# Tuning an antibody Fv against a bacterial PH domain

The target, a PH domain-containing protein from Brevundimonas naejangsanensis: MPTVDEISSQLRQLGGYEKWLGKREIQALTTILWEAEQVTGGVQGLYGSRMGLLVATDRRLIFLDKSMTGRLRVEDFPYDKITSIQYETGWIQGKICIYASGNRADITAITKAQVQPFAETIRARISGGSAPTTTTASAPEDLATKIDRLANLHRTGALSDEEFAAAKAKVLAE

The starting antibody Fv: VH: EVQLEESGGGLVTPGGSLRLSCAASGYTFSNYPMSWVRQTPEKRLEWVAFIAPDGSDTSYPDTVKGRFTISRDDAKNTLYLQMSSLQSEDTAMYYCTRFKGFSFDYWGRGTTLTVSS VL: QAVVTQESALTTSPGETVTLTCRSSTGAVTTSHLPNWVQEKPDHLFTGLIGAFNKRLAGVPVRFSGSLIGGKAALTITGAQTEDEAIYFCALDHGSDLVFGGGTKLTVL

Here is the predicted structure of the unmutated complex.
């Protein structure tokens, strides 16, 4: 579990003028994360009328806020369910559009300078690789990307030789 | 307390140039974006420039783009607006503003620019 | 080019609730327009009230609130006070440009 201090450090890079979030939202995040789940970035933004935190982890996107009554509201977007991410910048704000399962979530009022780096990190996760690529993020994950992911798991010891061979055979048979 | 004080306004003929300054105090200047907003003689407010805290990003409406340049000197806690190719419609009271919460939370007293032939 | 329209003048009494509105010529106002509200008092004394549609800025009394009503941005003063007599401007972000309304003169009698 990442600590409140680690999450706070990752999110404190928000400018002083963007400080909408307090310790309540950061503390709530620690209760939502799965064991060993790593926060990779965060931006604050407006989702509908809700000012909250859009967090990227190694597993998913999470939007969270606390209501006026203190009720925690959470919506998550696992990377394998996201079809695409689009972003745009205006004169003072950024916007991220999340497309998942025929639905669309718009996060607005994002600090302009943060939107592109954050969105590109997410695109890399949707495309199945951490390496820079020239491929577009709008297509279904191709076979080569799936095999490369399996090879990386094998190389790191997460899959045995037998497990890698079985998983590779399954992907190739699809 | 946040204080913003503009200076450098005056009378200029069309085509002329002028630089406005804004002295900031009472807060950490380098942590905040700054903006210039003007009020015309008809009492209309118009946004004219924006600058990010580190100066890396500036924005202007089309009406002043290419003629106005916003800049900041964090060592001096000072915001600037360099104006050139001035026209009669640039006549206004110019306000230095701090940007926070996607709004203009603190304003100076303003400095007057008059462009007259 | 977008035009932002406000009531030119409104009159209220101390203790009453009054709502000022802000409309865009491009369509319904949404939270993406980031409605914001600024107060002008005599001698060019400007103060920010509301940003990011409903966020009260520091030091703003709780009687001021921002909302969206019927496709317009709204500023509501709940229990108006005599010191609330002022001109109120809204501004809407249309993406590449921020457009102010013409201002509403609020009179408190």
């Amino acid at each position: 579990m990442p600590t409140v201090d680690e999450i706070s450090s990752q999110l404190r890079q928000l400018g002083g003028y963007e400080k909408w979030l307090g310790k309540r939202e950061i503390q709530a995040l620690t209760t939502i994360l799965w064991e060993a789940e790593q926060v990779t970035g965060g931006v604050q933004g407006l989702y509908g009328s809700r000012m909250g935190l859009l967090v990227a982890t190694d597993r998913r996107l999470i939007f969270l806020d606390k209501s006026m009554t203190g009720r925690l509201r959470v919506e998550d977007f696992p990377y394998d369910k996201i079809t695409s991410i689009q972003y745009e910048t205006g004169w003072i704000q950024g916007k991220i559009c999340i497309y998942a399962s025929g639905n669309r979530a718009d996060i607005t009022a994002i600090t302009k300078a943060q939107v592109q780096p954050f969105a590109e990190t997410i695109r890399a996760r949707i495309s199945g690789g951490s390496a820079p690529t020239t491929t577009t993020a709008s297509a279904p994950e191709d076979l080569a990307t799936k095999i490369d992911r399996l090879a990386n798991l094998h190389r790191t010891g997460a899959l045995s030789d037998e497990e890698f061979a079985a998983a590779k055979a399954k992907v190739l048979a699809e | 307390e946040v204080q913003l004080e503009e200076s450098g306004g005056g009378l200029v003929t069309p085509g002329g140039s002028l630089r406005l300054s804004c002295a900031a105090s009472g807060y950490t200047f380098s942590n905040y974006p700054m903006s210039w907003v003007r009020q015309t003689p008809e009492k209309r407010l118009e946004w004219v420039a924006f600058i990010a805290p580190d100066g890396s990003d500036t924005s202007y409406p089309d009406t002043v783009k290419g003629r106005f340049t916003i800049s900041r000197d964090d060592a001096k806690n000072t915001l600037y607006l360099q104006m050139s190719s001035l026209q009669s419609e640039d006549t206004a009271m110019y306000y230095c503003t701090r940007f926070k919460g996607f709004s203009f939370d603190y304003w100076g007293r303003g400095t007057t620019l008059t462009v007259s032939s | 080019q977008a035009v932002v329209t406000q009531e030119s003048a409104l009159t209220t009494s101390p203790g009453e609730t009054v709502t000022l509105t802000c409309r865009s010529s491009t369509g319904a106002v949404t939270t993406s327009h980031l409605p914001n509200w600024v107060q002008e008092k005599p001698d060019h004394l400007f103060t920010g009230l509301i940003g990011a549609f409903n966020k009260r800025l520091a030091g703003v009394p709780v009687r001021f609130s921002g909302s969206l009503i019927g496709g317009k941005a709204a500023l509501t003063i709940t229990g108006a006070q005599t010191e609330d007599e002022a001109i109120y401007f809204c501004a809407l972000d249309h993406g590449s440009d921020l457009v102010f309304g013409g201002g509403t003169k609020l009179t408190v009698l």

The site centres on the target's W91–I92 loop and neighbouring strand residue Q93. Around them lie loop residues Y17, E18, S49 and A109, with K112 on a helix.

Antibody residues carry VH or VL, and unprefixed residues belong to the target. Numbering runs sequentially along each chain. Every structure and binding outcome here is computed, and none is measured. The starting Fv is our first lead.

## Round 1

Problem: VH F102, in CDR-H3, rests against target E18, I92, Q93 and A109. Is VH F102R predicted to bind more tightly or more loosely?

Solution: More loosely, so the lead stays. Arginine forms a salt bridge with E18 and a hydrogen bond to the A109 backbone, but these probably cannot repay the lost aromatic packing.

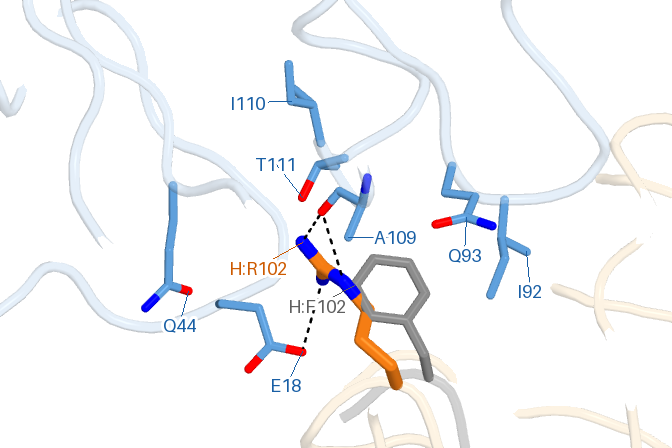
VH F102R near E18, I92 and A109, with the old side chain gray, the new one orange and target residues blue. Each close-up shows one of several predicted models, with close polar atoms joined by dashes; only those that persist from model to model count as bonds in the text.

## Round 2

Problem: VL T31, in CDR-L1, touches target G48 and S49 and hydrogen-bonds to the G48 backbone. Does VL T31A improve predicted binding?

Solution: No, it is roughly neutral and is not kept. Alanine touches L46 and S49, and VL S32 picks up T108, while VH P33 and VH P53 leave Y17. The threonine's hydrogen bond seems dispensable.

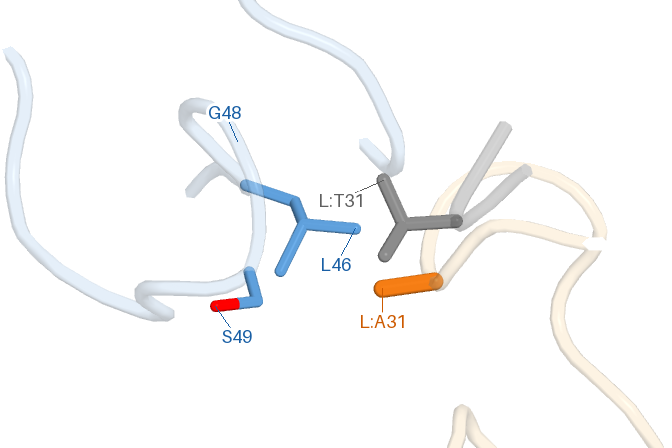
VL T31A beside L46, G48 and S49.

## Round 3

Problem: VH N31, in CDR-H1, grazes target Y17, and VH G101, in CDR-H3, grazes W20. How would binding shift with VH N31Y and VH G101E?

Solution: It is predicted to weaken, so both are dropped. Neither newcomer finds a lasting contact, the Fv shifts, and the two prolines lose Y17. Glutamate may be unwelcome near E18, but either substitution could be responsible.

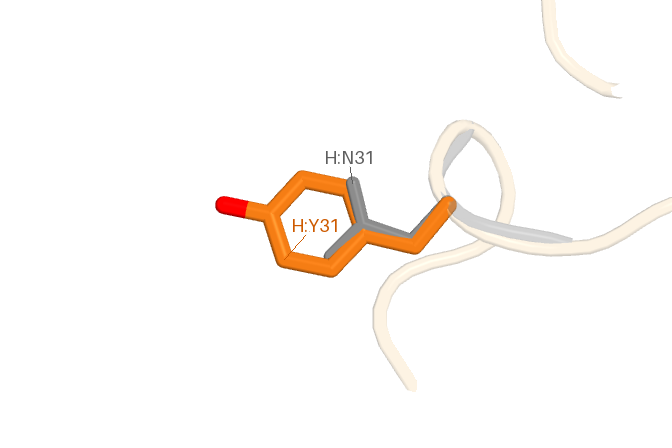
VH N31Y, with the old binder laid onto the new pose and no target residue close enough to draw.

## Round 4

Problem: VL F53, in CDR-L2, leans on target S49. Does VL F53L raise, lower or preserve predicted binding?

Solution: It raises it, and the variant becomes the current lead. Leucine reaches both L46 and S49, and VL N54 gains a hydrogen bond to the S49 backbone, although VL T31 loses its bond to G48. The smaller, branched side chain probably lets this loop settle better.

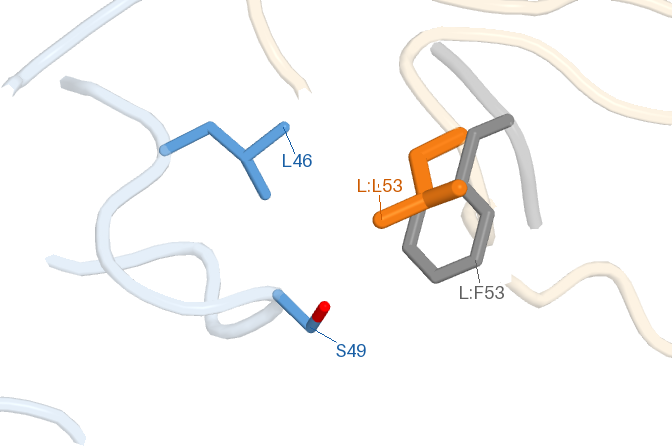
VL F53L beside L46 and S49.

## Round 5

Problem: VL G95, in CDR-L3, only brushes target G90 and W91 in the current lead. Does VL G95M reduce predicted affinity?

Solution: No, affinity seems steady, and the lead stands. Methionine lies across E88, T89, G90 and Q93, with a backbone hydrogen bond to W91. There is room here, but covering this largely polar surface may earn little.

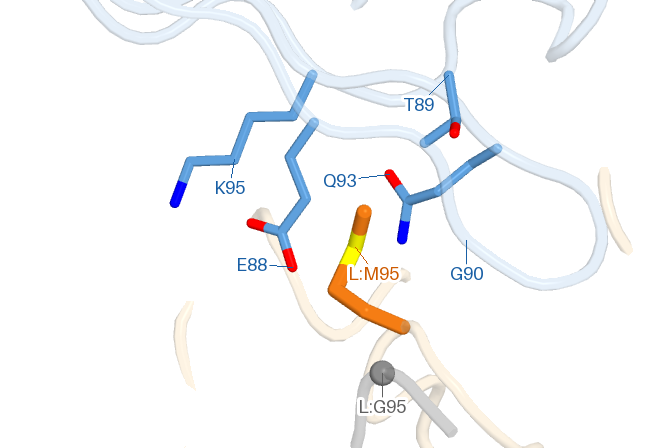
VL G95M beside E88, T89, G90 and Q93.

## Round 6

Problem: VH S59, in CDR-H2, touches target W91 and hydrogen-bonds to its backbone and to K112. VH F99, in CDR-H3, contacts I92. Do VH S59R and VH F99L affect predicted binding?

Solution: They do: it weakens sharply, and both are discarded. Leucine touches W91 and I92, while arginine stays against W91 and bonds to the G90 backbone. The Fv moves, and VL N54 loses S49. Arginine's positive charge now sits near K112, a plausible but unisolated cause.

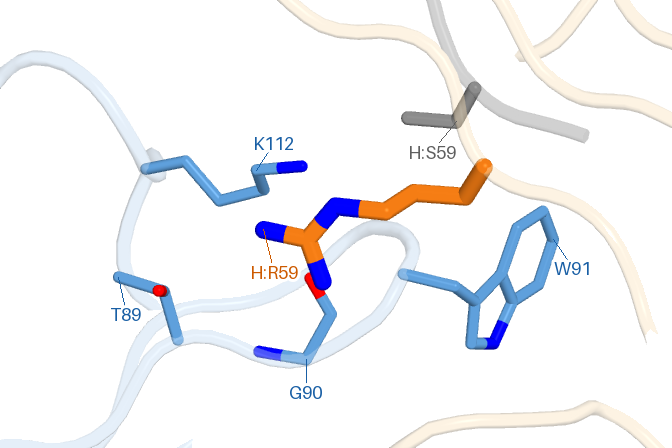
VH S59R near G90, W91 and K112.

## Round 7

Problem: VL D93, in CDR-L3, sits against target W91 and hydrogen-bonds to both W91 and Q93. Is VL D93F expected to bind more tightly or more loosely?

Solution: Far more loosely, so aspartate stays. The variant has no reliably placed complex, leaving its contacts unknown. Phenylalanine cannot make aspartate's hydrogen bonds and may be too bulky.

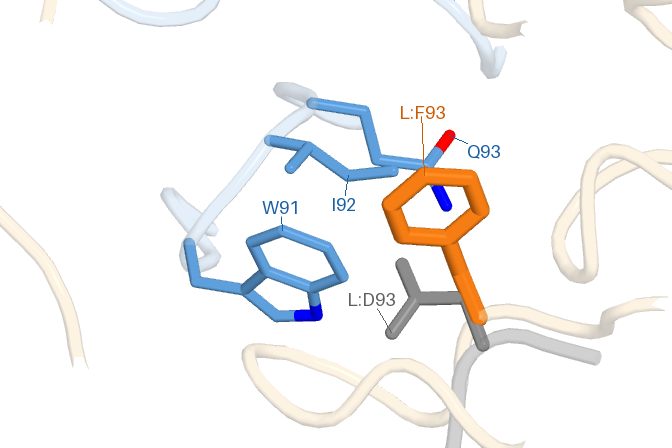
VL D93F near W91, I92 and Q93, with the variant laid onto the earlier design's pose.

## Round 8

Problem: In the current lead, VH G101 makes a backbone hydrogen bond to target E18. Does VH G101Y improve predicted binding?

Solution: Yes, and it is carried forward. Tyrosine retains that bond and reaches M51. VH A52 and VH D57 also engage Y17, and VL S32 bonds to K95. The uncharged ring probably fills space that glycine leaves empty.

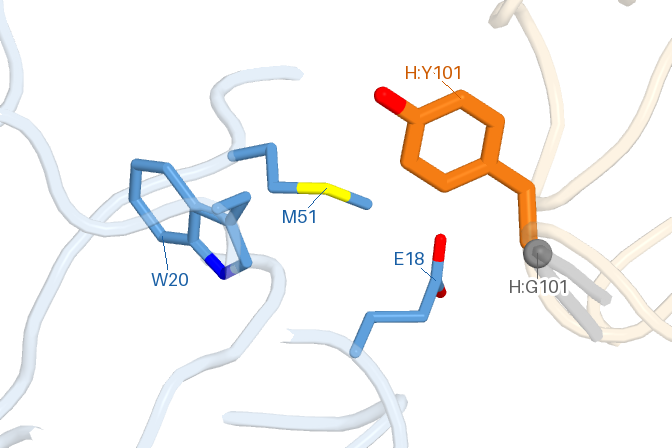
VH G101Y beside E18, W20 and M51.

## Round 9

Problem: VH N31 skims target Y17, and VL T31 now only skims L46, G48 and T108. How would binding shift with VH N31I and VL T31S?

Solution: It is predicted to weaken, so neither is kept. Isoleucine holds no contact, and serine remains as marginal as threonine. The Fv shifts and VL S32 loses K95, but the substituted residues' contacts do not explain why.

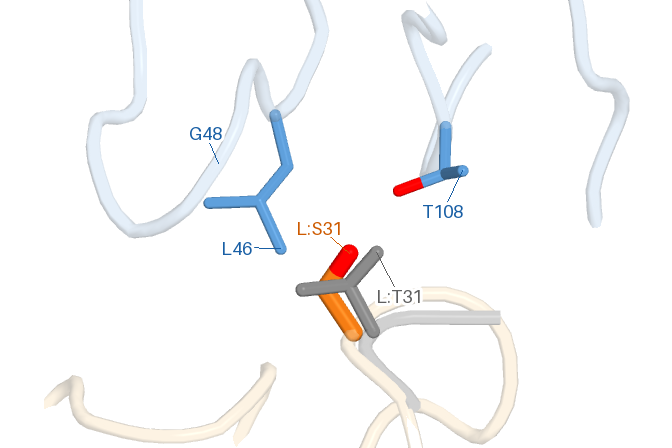
VL T31S near L46, G48 and T108, with the old binder laid onto the new pose.

## Round 10

Problem: VH S59 bridges target W91 and K112, and VL L98, in CDR-L3, lies against W91. Do VH S59N and VL L98Y raise, lower or preserve predicted binding?

Solution: They lower it, and the lead stays. Asparagine keeps W91 but loses K112, while tyrosine touches W91 and I92. VH D57 loses its bond to Y17, and VL D93 no longer packs against W91. Two larger residues may crowd this loop.

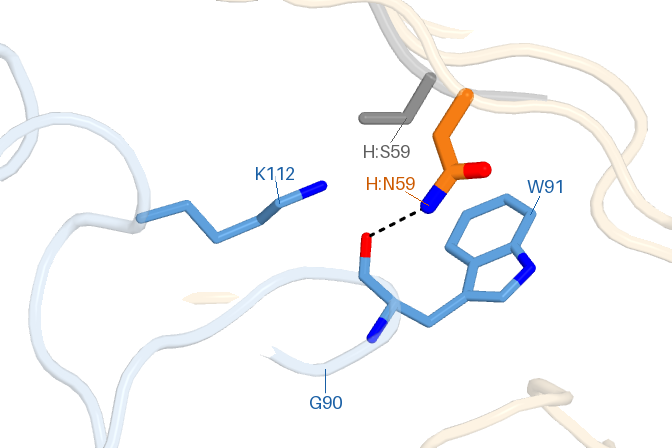
VH S59N near G90, W91 and K112.

## Round 11

Problem: VL D93 still hydrogen-bonds to target W91 and Q93. Does VL D93Q reduce predicted affinity?

Solution: Yes, affinity seems to decrease, so it is dropped. Glutamine touches G90, W91 and Q93 but bonds only to Q93, and VH S59 loses both W91 and K112. Taken with round 7, this suggests that aspartate's short reach and acceptor oxygens position the loop.

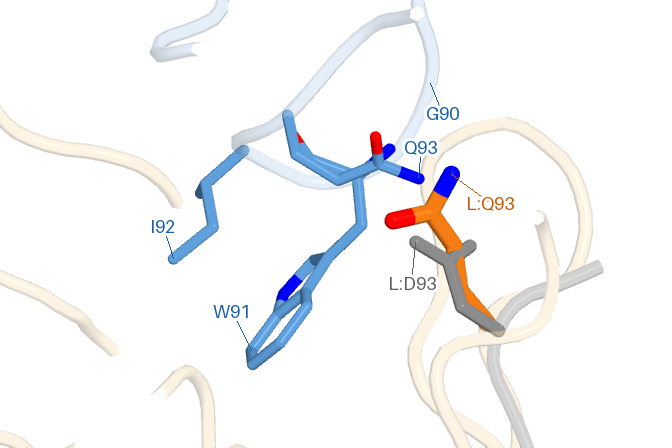
VL D93Q beside G90, W91 and Q93.

## Round 12

Problem: VH F102 now contacts target I92, Q93 and A109. Does VH F102W affect predicted binding?

Solution: It does not appear to, and phenylalanine stays. Tryptophan keeps those partners, adds Y17, I110 and T111, and bonds to the A109 backbone. Since arginine fares worse, an aromatic ring seems to matter more than extra reach.

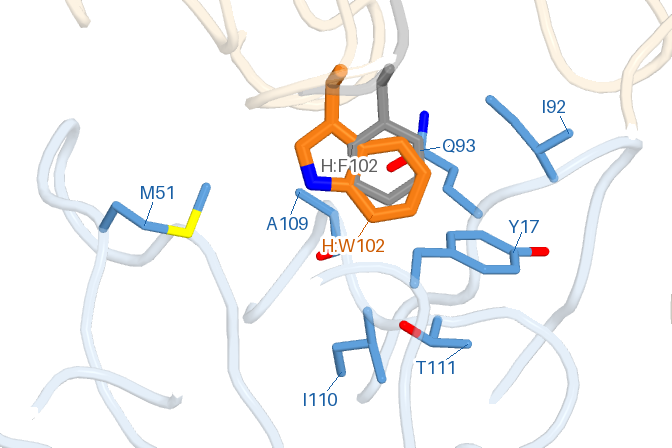
VH F102W among Y17, I92, Q93, A109, I110 and T111.

## Round 13

Problem: VH F99 rests on target I92. Is VH F99G predicted to bind more tightly or more loosely?

Solution: More loosely, so the ring is retained. Glycine loses I92, and VH P33, VH F50 and VH A52 all let go of Y17. The phenylalanine probably supports the neighbouring surface as well as making its own contact.

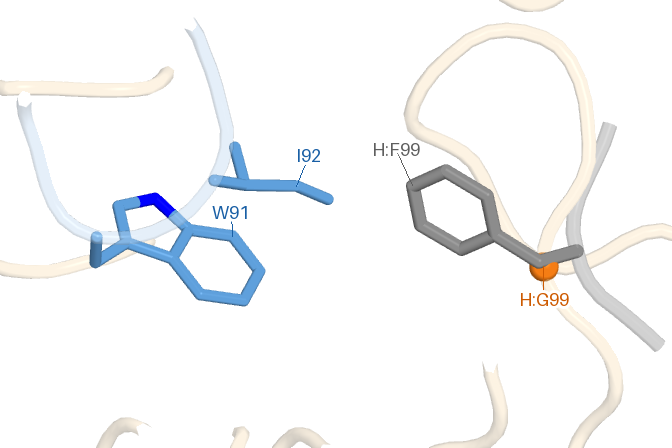
VH F99G near W91 and I92.

## Round 14

Problem: VH P53, in CDR-H2, touches target Y17, and VL L34, in CDR-L1, touches Q93 and A109. Do VH P53Y and VL L34M improve predicted binding?

Solution: No, they make it much worse and are discarded. No trustworthy arrangement emerges, so contacts cannot explain the loss. Replacing proline might reshape its loop, but methionine could also be responsible.

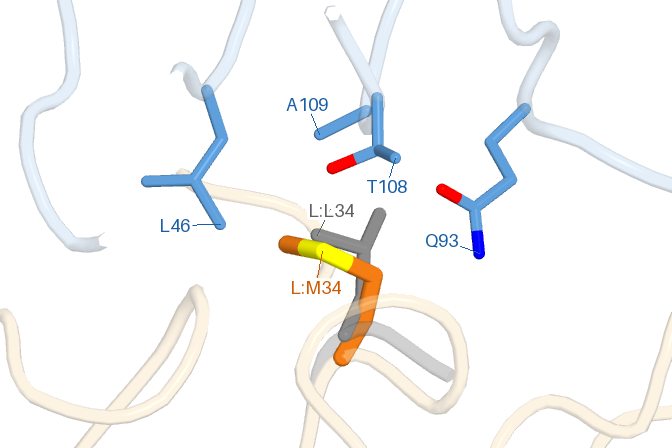
VL L34M near L46, Q93, T108 and A109.

## Round 15

Problem: VH F50, in CDR-H2, contacts target Y17, W91 and I92. VH Y101 touches M51 and bonds through its backbone to E18. How would binding shift with VH F50Y and VH Y101D?

Solution: It is predicted to weaken, so the lead stands. The new tyrosine keeps W91 and I92 but loses Y17, as do its neighbours, and aspartate holds no contact. As in round 3, an acid near E18 is suspect, though never tested alone.

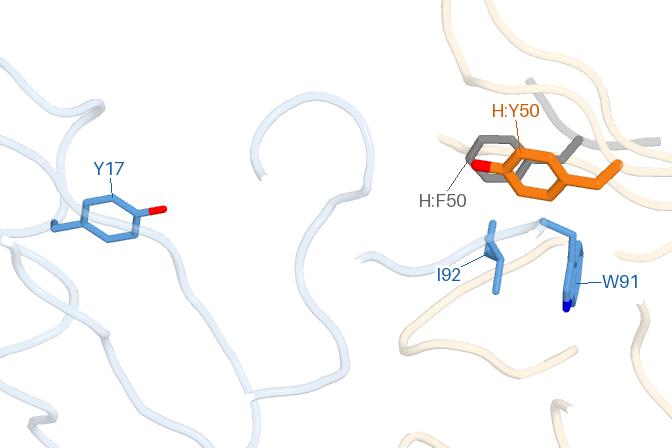
VH F50Y beside Y17, W91 and I92.

## Round 16

Problem: VL G95 shares a backbone hydrogen bond with target W91, and VL L98 lies against that tryptophan. Do VL G95M and VL L98N raise, lower or preserve predicted binding?

Solution: They raise it, and both join the current lead. Methionine keeps the bond and covers E88, G90 and Q93, while asparagine still touches W91. Framework residue VH W47 gains I92, and Y17 exchanges its contacts with VH A52, VH P53 and VH D57 for VH F99 and VH F102.

The pair may seat the target loop better. VL G95M alone is neutral on an earlier lead and VL L98N is never isolated, so neither gets sole credit.

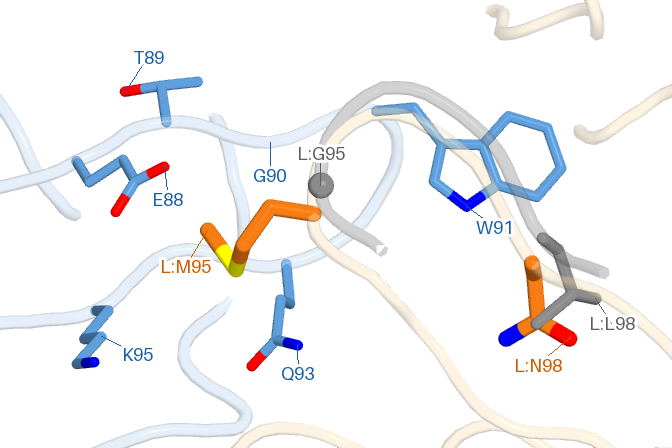
VL G95M and VL L98N near E88, G90, W91 and Q93.

## Round 17

Problem: VL N54, in CDR-L2, bonds to the target's S49 backbone, and VL M95 covers E88, G90 and Q93. Do VL N54H and VL M95I reduce predicted affinity?

Solution: No, affinity seems steady, and the lead stays. Histidine loses S49, while isoleucine keeps E88, Q93 and the backbone bond to W91. VH K100 loses a salt bridge to E18, VH Y101 gains W20, and Y17 changes partners again. These changes may offset one another.

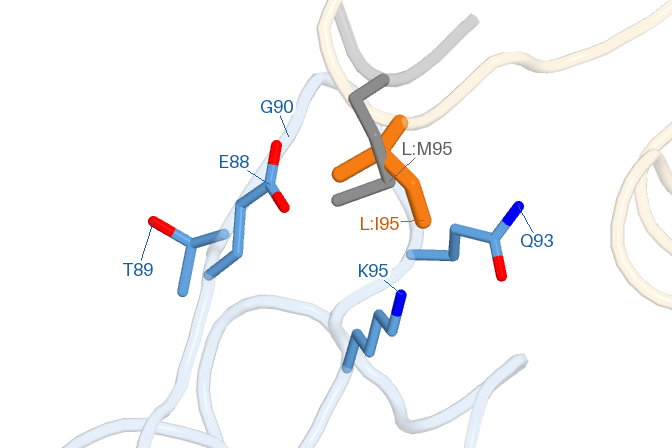
VL M95I beside E88, G90 and Q93.

## What this target wants

The best design overall comes from round 16: VH: EVQLEESGGGLVTPGGSLRLSCAASGYTFSNYPMSWVRQTPEKRLEWVAFIAPDGSDTSYPDTVKGRFTISRDDAKNTLYLQMSSLQSEDTAMYYCTRFKYFSFDYWGRGTTLTVSS VL: QAVVTQESALTTSPGETVTLTCRSSTGAVTTSHLPNWVQEKPDHLFTGLIGALNKRLAGVPVRFSGSLIGGKAALTITGAQTEDEAIYFCALDHMSDNVFGGGTKLTVL

It carries VL F53L, VH G101Y, VL G95M and VL L98N. Its predicted binding is far better than that of the start, and its interface is modelled with confidence.

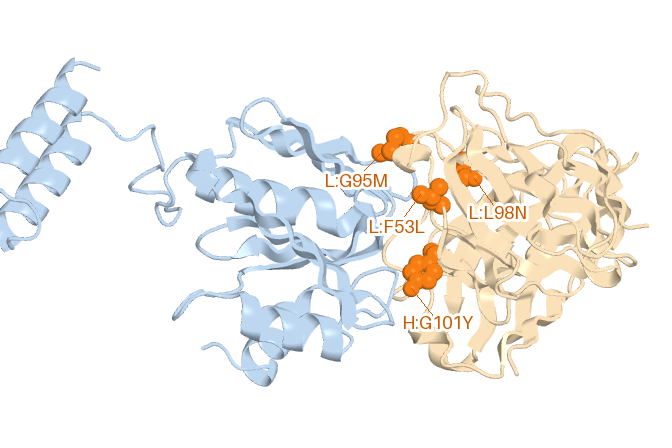
The whole final complex, target pale blue and binder pale orange, with side chains that differ from the start as orange spheres.

The predictions favor aromatic packing around target Y17, W91 and I92, supplied by VH W47, VH F50, VH F99 and VH F102. Compact polar residues complete this core: VL D93 bonds to W91 and Q93, VH S59 links W91 to K112, and VH D57 pairs with that lysine.

At the edges, the predictions favor leucine at VL 53 near S49 and tyrosine at VH 101 near E18. They also favor VL M95 and VL N98 together beside the W91 loop.

They argue against enlarging VL D93, stripping the ring from VH F99 and trading VH F102 for arginine. On the weaker evidence of paired substitutions, they also discourage acids at VH 101, larger residues at VH 59, replacing VH N31, and changing VH P53 and VL L34 together.